The target is a Knr4/Smi1-like domain-containing protein from Hirschia sp.

Target sequence: MSLSGDDARQAIRSTRKRLKDLGSEAARRLKPGHKIGGAKLAHTFPELSVPDDLYALWQETDGVDLEGDPALDALWLDGMNAFLSEEEAIDDYVMASRLQADEPEFGQYWPRGFVPVASPGEGSRLLVNCVKGSPTHGALYMLDHGVGLSRMTISLGQYFETILDWVDTNSLRINRDGVVELNLDASMKVAHTMNPGCDAWDDAMPPAHETRDWVGRREGNS

Starting minibinder sequence: GEEKREKVIELIEELIEEYEELLEQVEDSGPAAERLYEKIKYQLDYLEAVLEAIEEDDDFSEDELKFIYLQLIIMEYLGVKDFKKVIERIMGNE

A model of the two together, with the target as the first chain:
Amino acid sequence: MSLSGDDARQAIRSTRKRLKDLGSEAARRLKPGHKIGGAKLAHTFPELSVPDDLYALWQETDGVDLEGDPALDALWLDGMNAFLSEEEAIDDYVMASRLQADEPEFGQYWPRGFVPVASPGEGSRLLVNCVKGSPTHGALYMLDHGVGLSRMTISLGQYFETILDWVDTNSLRINRDGVVELNLDASMKVAHTMNPGCDAWDDAMPPAHETRDWVGRREGNS
Amino acid sequence: GEEKREKVIELIEELIEEYEELLEQVEDSGPAAERLYEKIKYQLDYLEAVLEAIEEDDDFSEDELKFIYLQLIIMEYLGVKDFKKVIERIMGNE
């Protein structure tokens, strides 16, 4: 289900409020957005078709505040990722572009035109498809080092609606340290139901030492 | 191939060394560093498991090796960079 930019803005605002009210340290640390959020990205990379949801994100928040040496997982708004400022996203996209030039096959994992919006701080990324004319323009993808590229939601706004359902179904809780924690099985079932056709929620990947099969899985998932 | 398998093994071994160095930097450095240690350790364990699997089985396909290689490139260029950035912040180095 696709959301308009206004709907996405409301989902982001609601998620921030709900998580902050529940005691999320990450939600407390979200920096205010800017009226012109998203414009620097669009100006810097005119070949991108920046979706309304991405403008909405940086207009509502400019990512998580890192001051005070927070624990890495205390930065994770969704229990998995810290949201980036627009400037951090641009810097990260520039780095990805250089890697794509140096390692042409890298584009299978981080396609050109996919803009990073969040990271756990461990090498993985959440990417928004900003490719003009793409069949999945505006979709949110997860790039995970042990899994590869998988689609999470049809839009960034839908992802924030998914987080809200995790709250509503008690699949998400916040511990006494303010860290967001997910009940893995429950959260994946909710996300799978909310995001039909998005393969990120089909199964948990076992560690490589337990099965060889997932090592080749992404190459056969087309 | 055998050439791609050797290239993958070499990169894994280089990454293991690099991740071990990251762990040494954060060992016994307080609560924030302890959680970072756990995240680095998890990825190091993954690298060691993949290395063991490839070394014990010479029947990995070219496509499997390509997939592993690209994942390792993510770890080298994104994972290591991300961890170094966090370590510098925690240790007071900018």

Every structure and outcome here is a computed prediction, and none has been measured at the bench.

We begin with Phe67Met/Leu78Arg, both on the binder's third helix. Phe67 rests against the target's Tyr109, Val147 and Trp214, while Leu78 sits among its Met95, Trp110, Gly123 and Arg125. The mutant ranks far worse than the starting design, which remains the incumbent. No reliable complex emerges. Placing a positive charge in a largely greasy pocket, beside a target arginine, is probably costly, though the lost ring at 67 may share the blame.

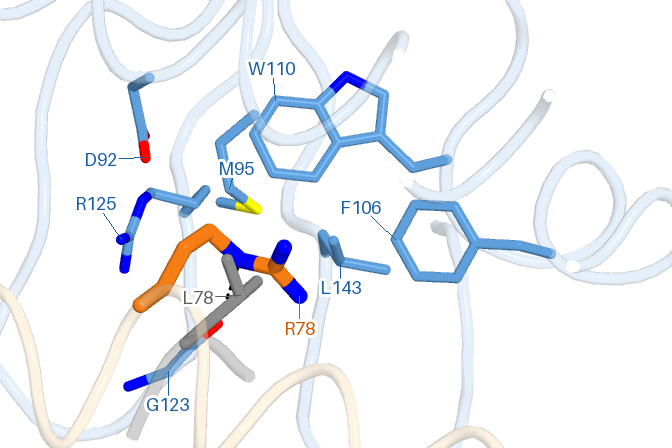
Leu78Arg near the target's Met95, Trp110 and Arg125, with the old side chain in gray, the new one in orange and target residues in blue. These views use one predicted model apiece and draw its polar contacts as dashes; the text follows the consensus of the predictions, so the two can differ.

On the same helix we try Asp63Lys/Phe83Asn. Asp63 has no lasting contact with the target, and Phe83 lies against the target's Glu122. This pair underperforms in silico by a wide margin, and its placement is uncertain. Asparagine may cover that loop poorly compared with a broad ring, but we cannot separate this from the charge reversal at 63.

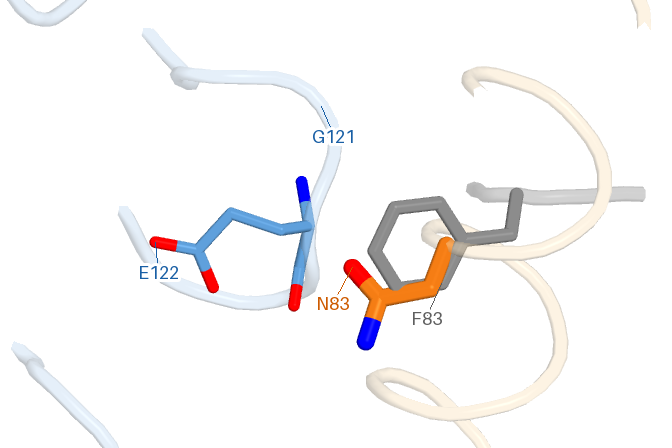
Phe83Asn beside the target's Gly121 and Glu122.

Now take Lys66Glu/Leu78Trp. The binder's Lys66 leans on the target's Glu105, and Leu78 occupies the pocket by the target's Trp110. The mutant ranks worse, again without a dependable binding mode. Glutamate could repel Glu105, tryptophan could overfill the pocket, or both.

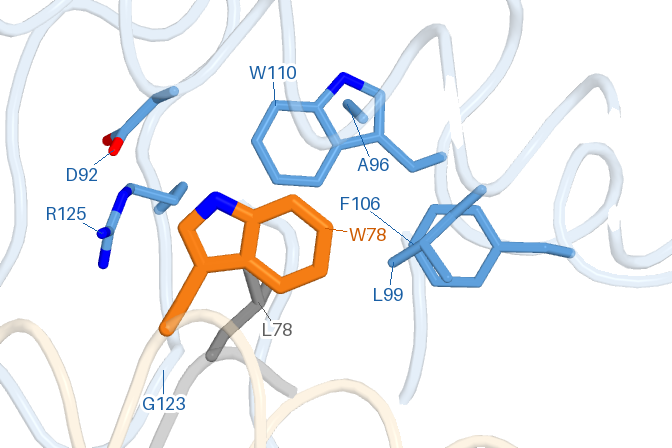
Leu78Trp among the target's Ala96, Leu99, Trp110 and Arg125.

Glu64Gln alters a third-helix residue that forms a salt bridge with the target's Arg212. It underperforms the incumbent in silico, and the prediction does not settle on a docked position. Glutamine keeps the shape but drops the charge, so the starting design may rely on that ion pair.

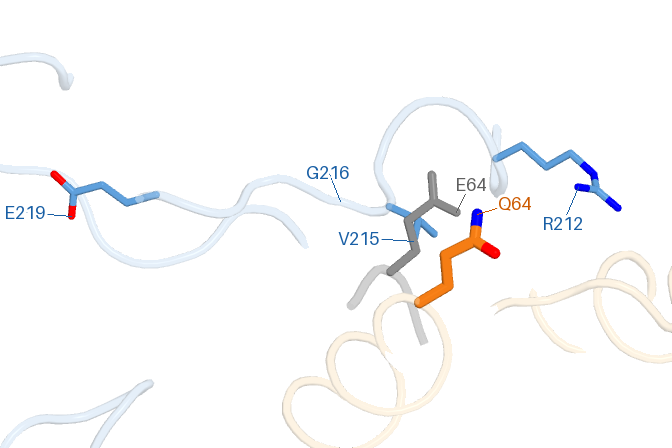
Glu64Gln near the target's Arg212 and Glu219.

With Leu78Phe we change only the leucine that touches the target's Met95, Trp110, Gly123 and Arg125. The mutant ranks far better and becomes the incumbent. Phenylalanine keeps all those neighbors and also reaches the target's Asp92, Ala96 and Leu99, while further along the helix the binder's Leu70 picks up the target's Phe106. The likely explanation is that leucine left room in a hydrophobic pocket and the ring fills it.

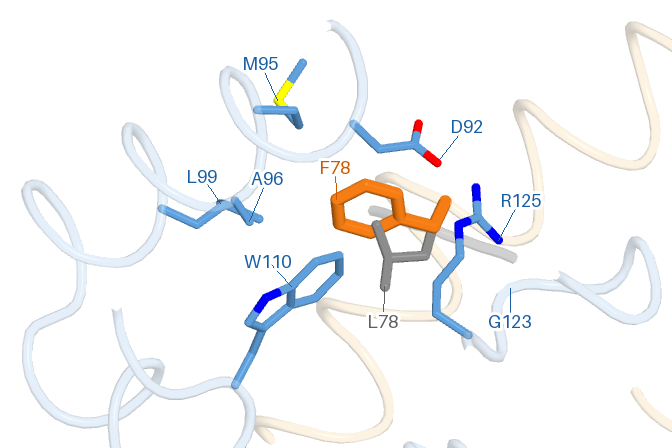
Leu78Phe among the target's Met95, Ala96, Leu99 and Trp110.

Near the end of the third helix, Arg89Leu replaces a side chain that lies on the target's Leu66. The ranking holds about level, so we keep the arginine. Leucine touches the same residue, which suggests that this contact needs some hydrocarbon and has little use for the charge.

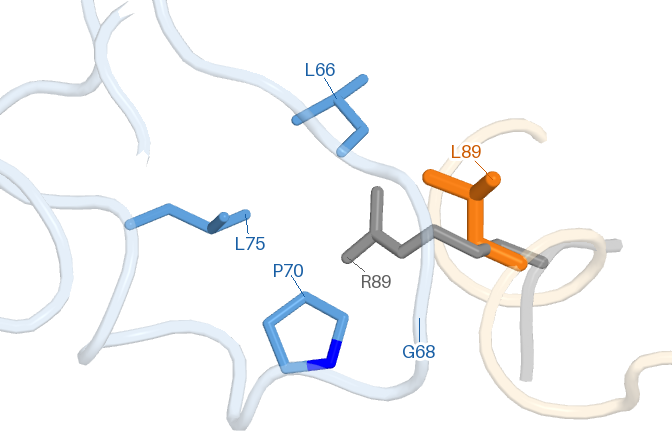
Arg89Leu beside the target's Leu66 and Pro70.

Ala32Lys/Gln43His takes us to the binder's second helix. Ala32 only grazes the target's Asp69, and Gln43 hydrogen-bonds to the target's His145 and the backbone of its Glu122. This mutant outperforms the incumbent in silico, and both mutations are carried forward. Lys32 now forms a salt bridge with Asp69, while His43 lies against Glu122 and hydrogen-bonds to it. Both plausibly suit this acidic side of the site, though we cannot say which matters more.

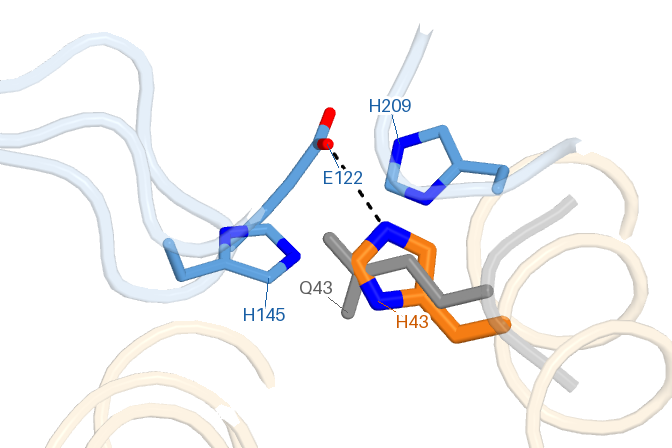
Gln43His near the target's Glu122 and His145.

Consider Tyr46His/Asp82Glu. On the second helix, Tyr46 touches the target's His209. On the third, Asp82 lies against the target's Gly121, hydrogen-bonds to the backbone of its Glu122 and Gly123, and pairs with its Arg125. The result ranks far worse, with no trustworthy pose to inspect. Glutamate keeps the charge, but one extra methylene could push the carboxylate out of that closely spaced network. The smaller ring at 46 may also contribute.

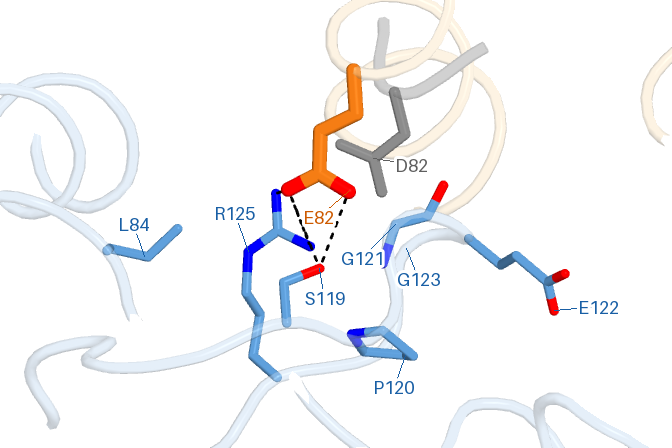
Asp82Glu beside the target's loop from Ser119 to Gly123 and its Arg125.

In Leu15Val/Gln71Asp, the first-helix leucine has no regular partner on the target, whereas Gln71 rests on the target's His145 and hydrogen-bonds to its backbone. The pair ranks better and takes over as incumbent. Val15 still stays clear of the target. Asp71 remains against His145 and hydrogen-bonds to the target's Tyr109 and the backbone of Gly146. A short carboxylate seems well placed to accept those bonds, but an effect of Val15 on the binder's own fold is possible too.

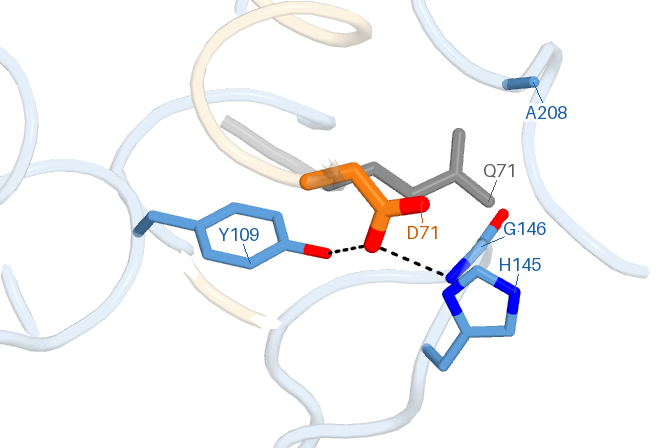
Gln71Asp among the target's Tyr109, His145 and Gly146.

Next comes Arg35Ile/Phe67Trp. Arg35, on the second helix, makes a salt bridge with the target's Asp73, and Phe67 now touches the target's Tyr109, Gly146, Val147 and His209. In silico, the mutant underperforms. Ile35 merely brushes Asp73, and Trp67 keeps only Tyr109 of the earlier neighbors. The lost ion pair and a ring that seats less well are both reasonable explanations.

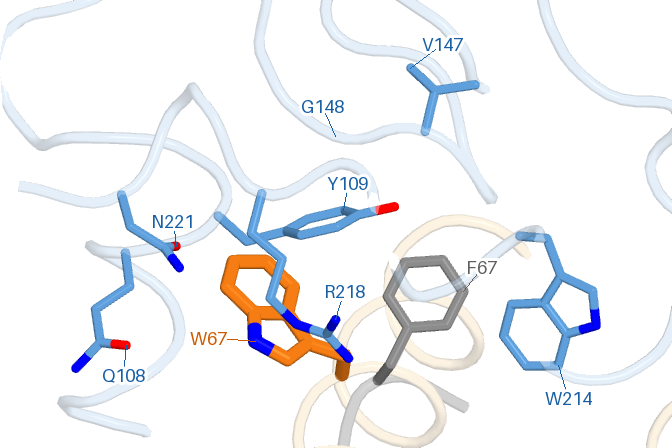
Phe67Trp near the target's Tyr109, Val147 and Trp214.

Ile90Leu swaps isomers at the end of the third helix, where the isoleucine hardly reaches the target's Asp69. It ranks about the same and is set aside. Leucine is just as marginal, so the target probably has little way to tell them apart.

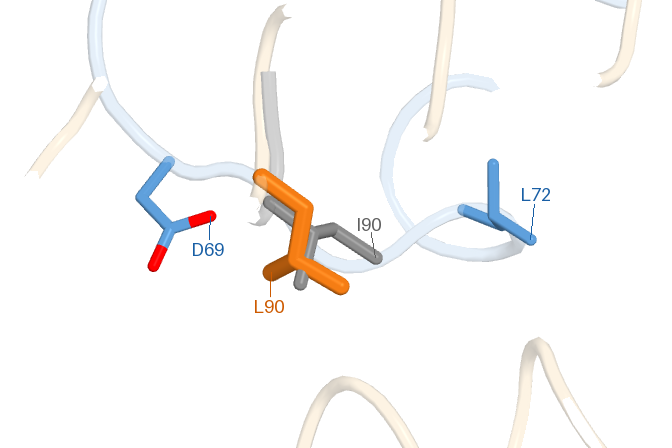
Ile90Leu near the target's Asp69 and Leu72.

Leu36Ile makes the reverse swap on the second helix, at a residue that skims the target's Leu72. This mutant roughly ties with the incumbent, which stays. Isoleucine makes the same faint contact. Elsewhere the binder's Arg89 gains a salt bridge with the target's Asp69 as Lys32 loses packing there, perhaps an even trade.

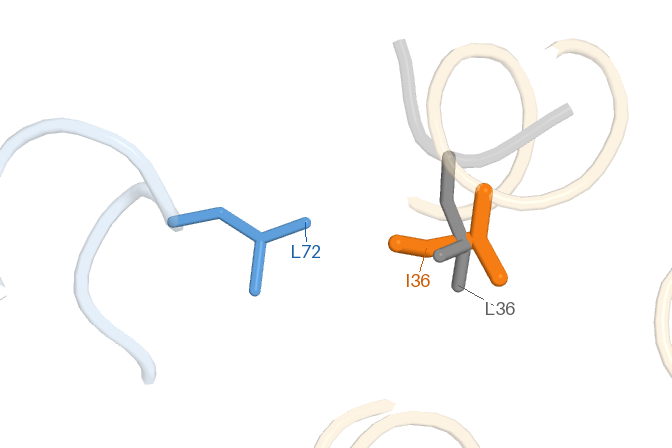
Leu36Ile beside the target's Leu72.

We return to position 64 with Glu64Phe. In the current complex, the glutamate lies against the target's His209 and no longer pairs with Arg212. The ranking is essentially unchanged, and Glu64 is retained. Phenylalanine finds the target's Trp214 and Glu219 instead. Why is losing the charge tolerated now, when glutamine ranked worse earlier? Possibly there is no longer a salt bridge to lose, or the new packing compensates.

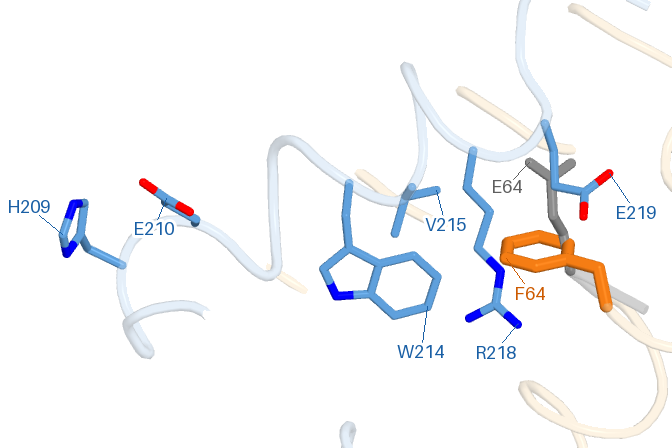
Glu64Phe near the target's His209, Trp214 and Glu219.

Leu36Thr/Phe78Lys changes the binder residue that skims the target's Leu72, together with the ring in the pocket around the target's Met95, Leu99 and Trp110. It underperforms heavily in silico. Thr36 remains peripheral. Lys78 forms a salt bridge with the target's Asp92 and still touches Met95, but it gives up Ala96, Leu99, Trp110 and Gly123 and brings its charge close to Arg125. The binder's Lys81 also loses its own bridge to Asp92. Position 78 is the likelier cause, as a new ion pair seems poor payment for an emptied pocket.

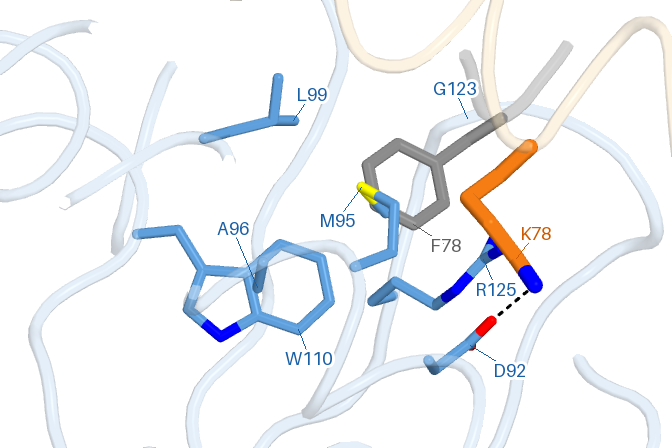
Phe78Lys among the target's Asp92, Met95, Trp110 and Arg125.

Leu70Ala/Ile74Leu alters neighboring turns of the third helix. Leu70 contacts the target's Glu105, Phe106 and Tyr109, and Ile74 contacts its Phe106, Tyr109, Trp110 and Gly123. The mutant outperforms the incumbent in silico and replaces it. Ala70 keeps all of leucine's partners despite its size. Leu74 lets go of Phe106 but reaches the target's Leu143 and His145, and the binder's Asp82 adds a hydrogen bond to the target's Ser119. A smaller residue at 70 and a differently branched one at 74 may together let the helix sit more snugly.

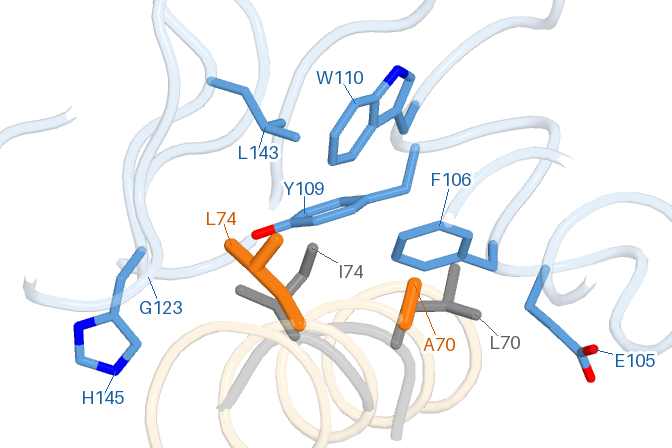
Ile74Leu and Leu70Ala against the target's Phe106, Tyr109, Trp110, Leu143 and His145.

Now we try Lys39Arg/Phe78Met. Lys39, on the second helix, lies across the target's Leu72 and forms a salt bridge with its Glu122, while Phe78 fills the pocket by Trp110. The two designs rank about equally, so neither mutation is adopted. Arg39 preserves the bridge but leaves Leu72. Met78 holds on to the target's Met95, Ala96, Trp110 and Gly123. This suggests that the pocket can do without an aromatic ring, provided the side chain is nonpolar and long or flexible enough to fit.

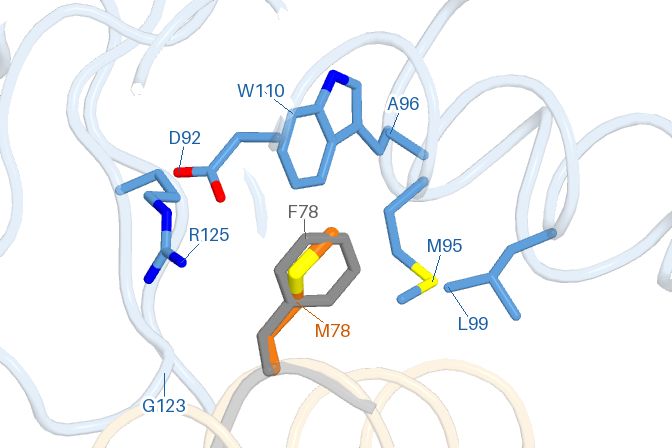
Phe78Met among the target's Met95, Ala96, Trp110 and Gly123.

Val50Ile enlarges a second-helix residue that rests on the target's Trp214. It performs on a par with the incumbent in silico, and valine stays. Isoleucine touches the same tryptophan, and its extra carbon apparently adds little.

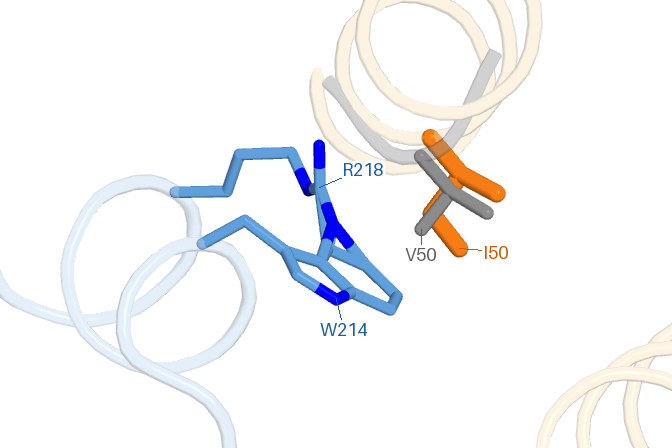
Val50Ile beside the target's Trp214 and Arg218.

In Asp71Arg/Ile73Leu, the aspartate is the one that hydrogen-bonds to the target's Tyr109 and Gly146, and the isoleucine touches the target's Leu99, Glu103 and Phe106. The mutant ranks neither clearly better nor clearly worse, leaving the incumbent in place. Arg71 loses both hydrogen bonds and only lies against the target's His145, while Leu73 loses Leu99. The contacts do not explain the tie, and it warns us against treating the Asp71 bonds as essential.

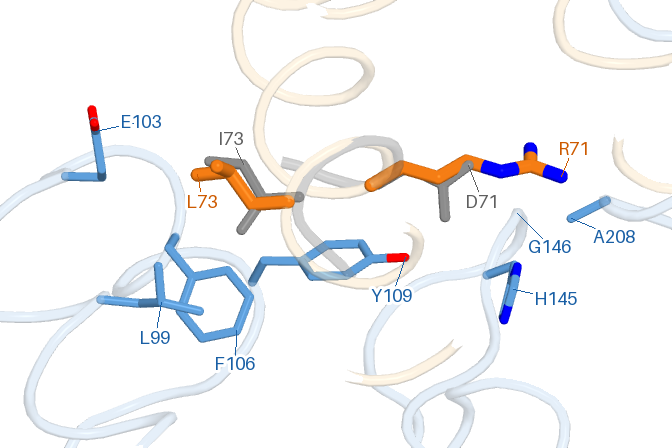
Asp71Arg and Ile73Leu near the target's Leu99, Phe106, Tyr109 and His145.

The best design overall is therefore the incumbent that emerged from Leu70Ala/Ile74Leu, which also carries Leu78Phe, Ala32Lys/Gln43His and Leu15Val/Gln71Asp. It ranks far better than the start, and its interface is predicted with confidence.

Final sequence: GEEKREKVIELIEEVIEEYEELLEQVEDSGPKAERLYEKIKYHLDYLEAVLEAIEEDDDFSEDELKFIYADLILMEYFGVKDFKKVIERIMGNE

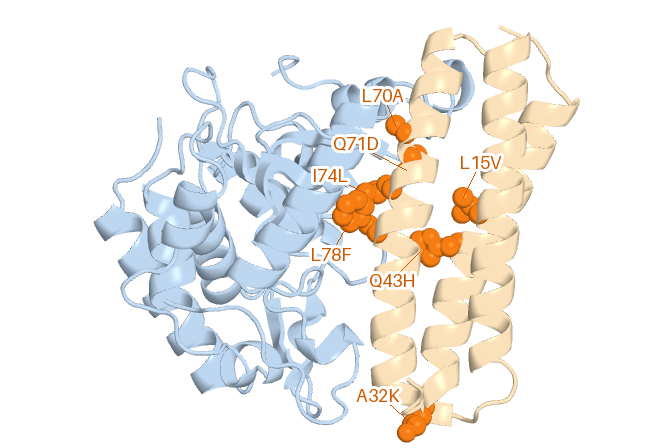
The final complex, with the target in pale blue, the binder in pale orange and the side chains that differ from the start as orange spheres.

So what does this target want? The predictions favor a helix that lays nonpolar side chains along its Met95, Leu99, Phe106, Tyr109 and Trp110. The clearest preference is at binder position 78, for phenylalanine, with methionine a plausible substitute. Alanine at 70 with leucine at 74 is favored as a pair, and phenylalanine at 67 is worth keeping against the target's Tyr109 and Val147.

Around that core, the predictions favor the binder's Asp82 facing the target's Gly121 loop and Arg125, with Phe83 alongside. They also favor Lys32, Arg35, a positive residue at 39 and His43 facing the target's Asp69, Asp73 and Glu122. Aspartate at 71 fits but appears replaceable, and positions 36, 50, 89 and 90 offer little gain from the substitutions tried.

The things to avoid are a positive charge at 78, tryptophan at 67 or 78, a longer acid at 82 and the loss of the ring at 83. Each of those came with a second mutation, so treat them as likely liabilities in predicted binding.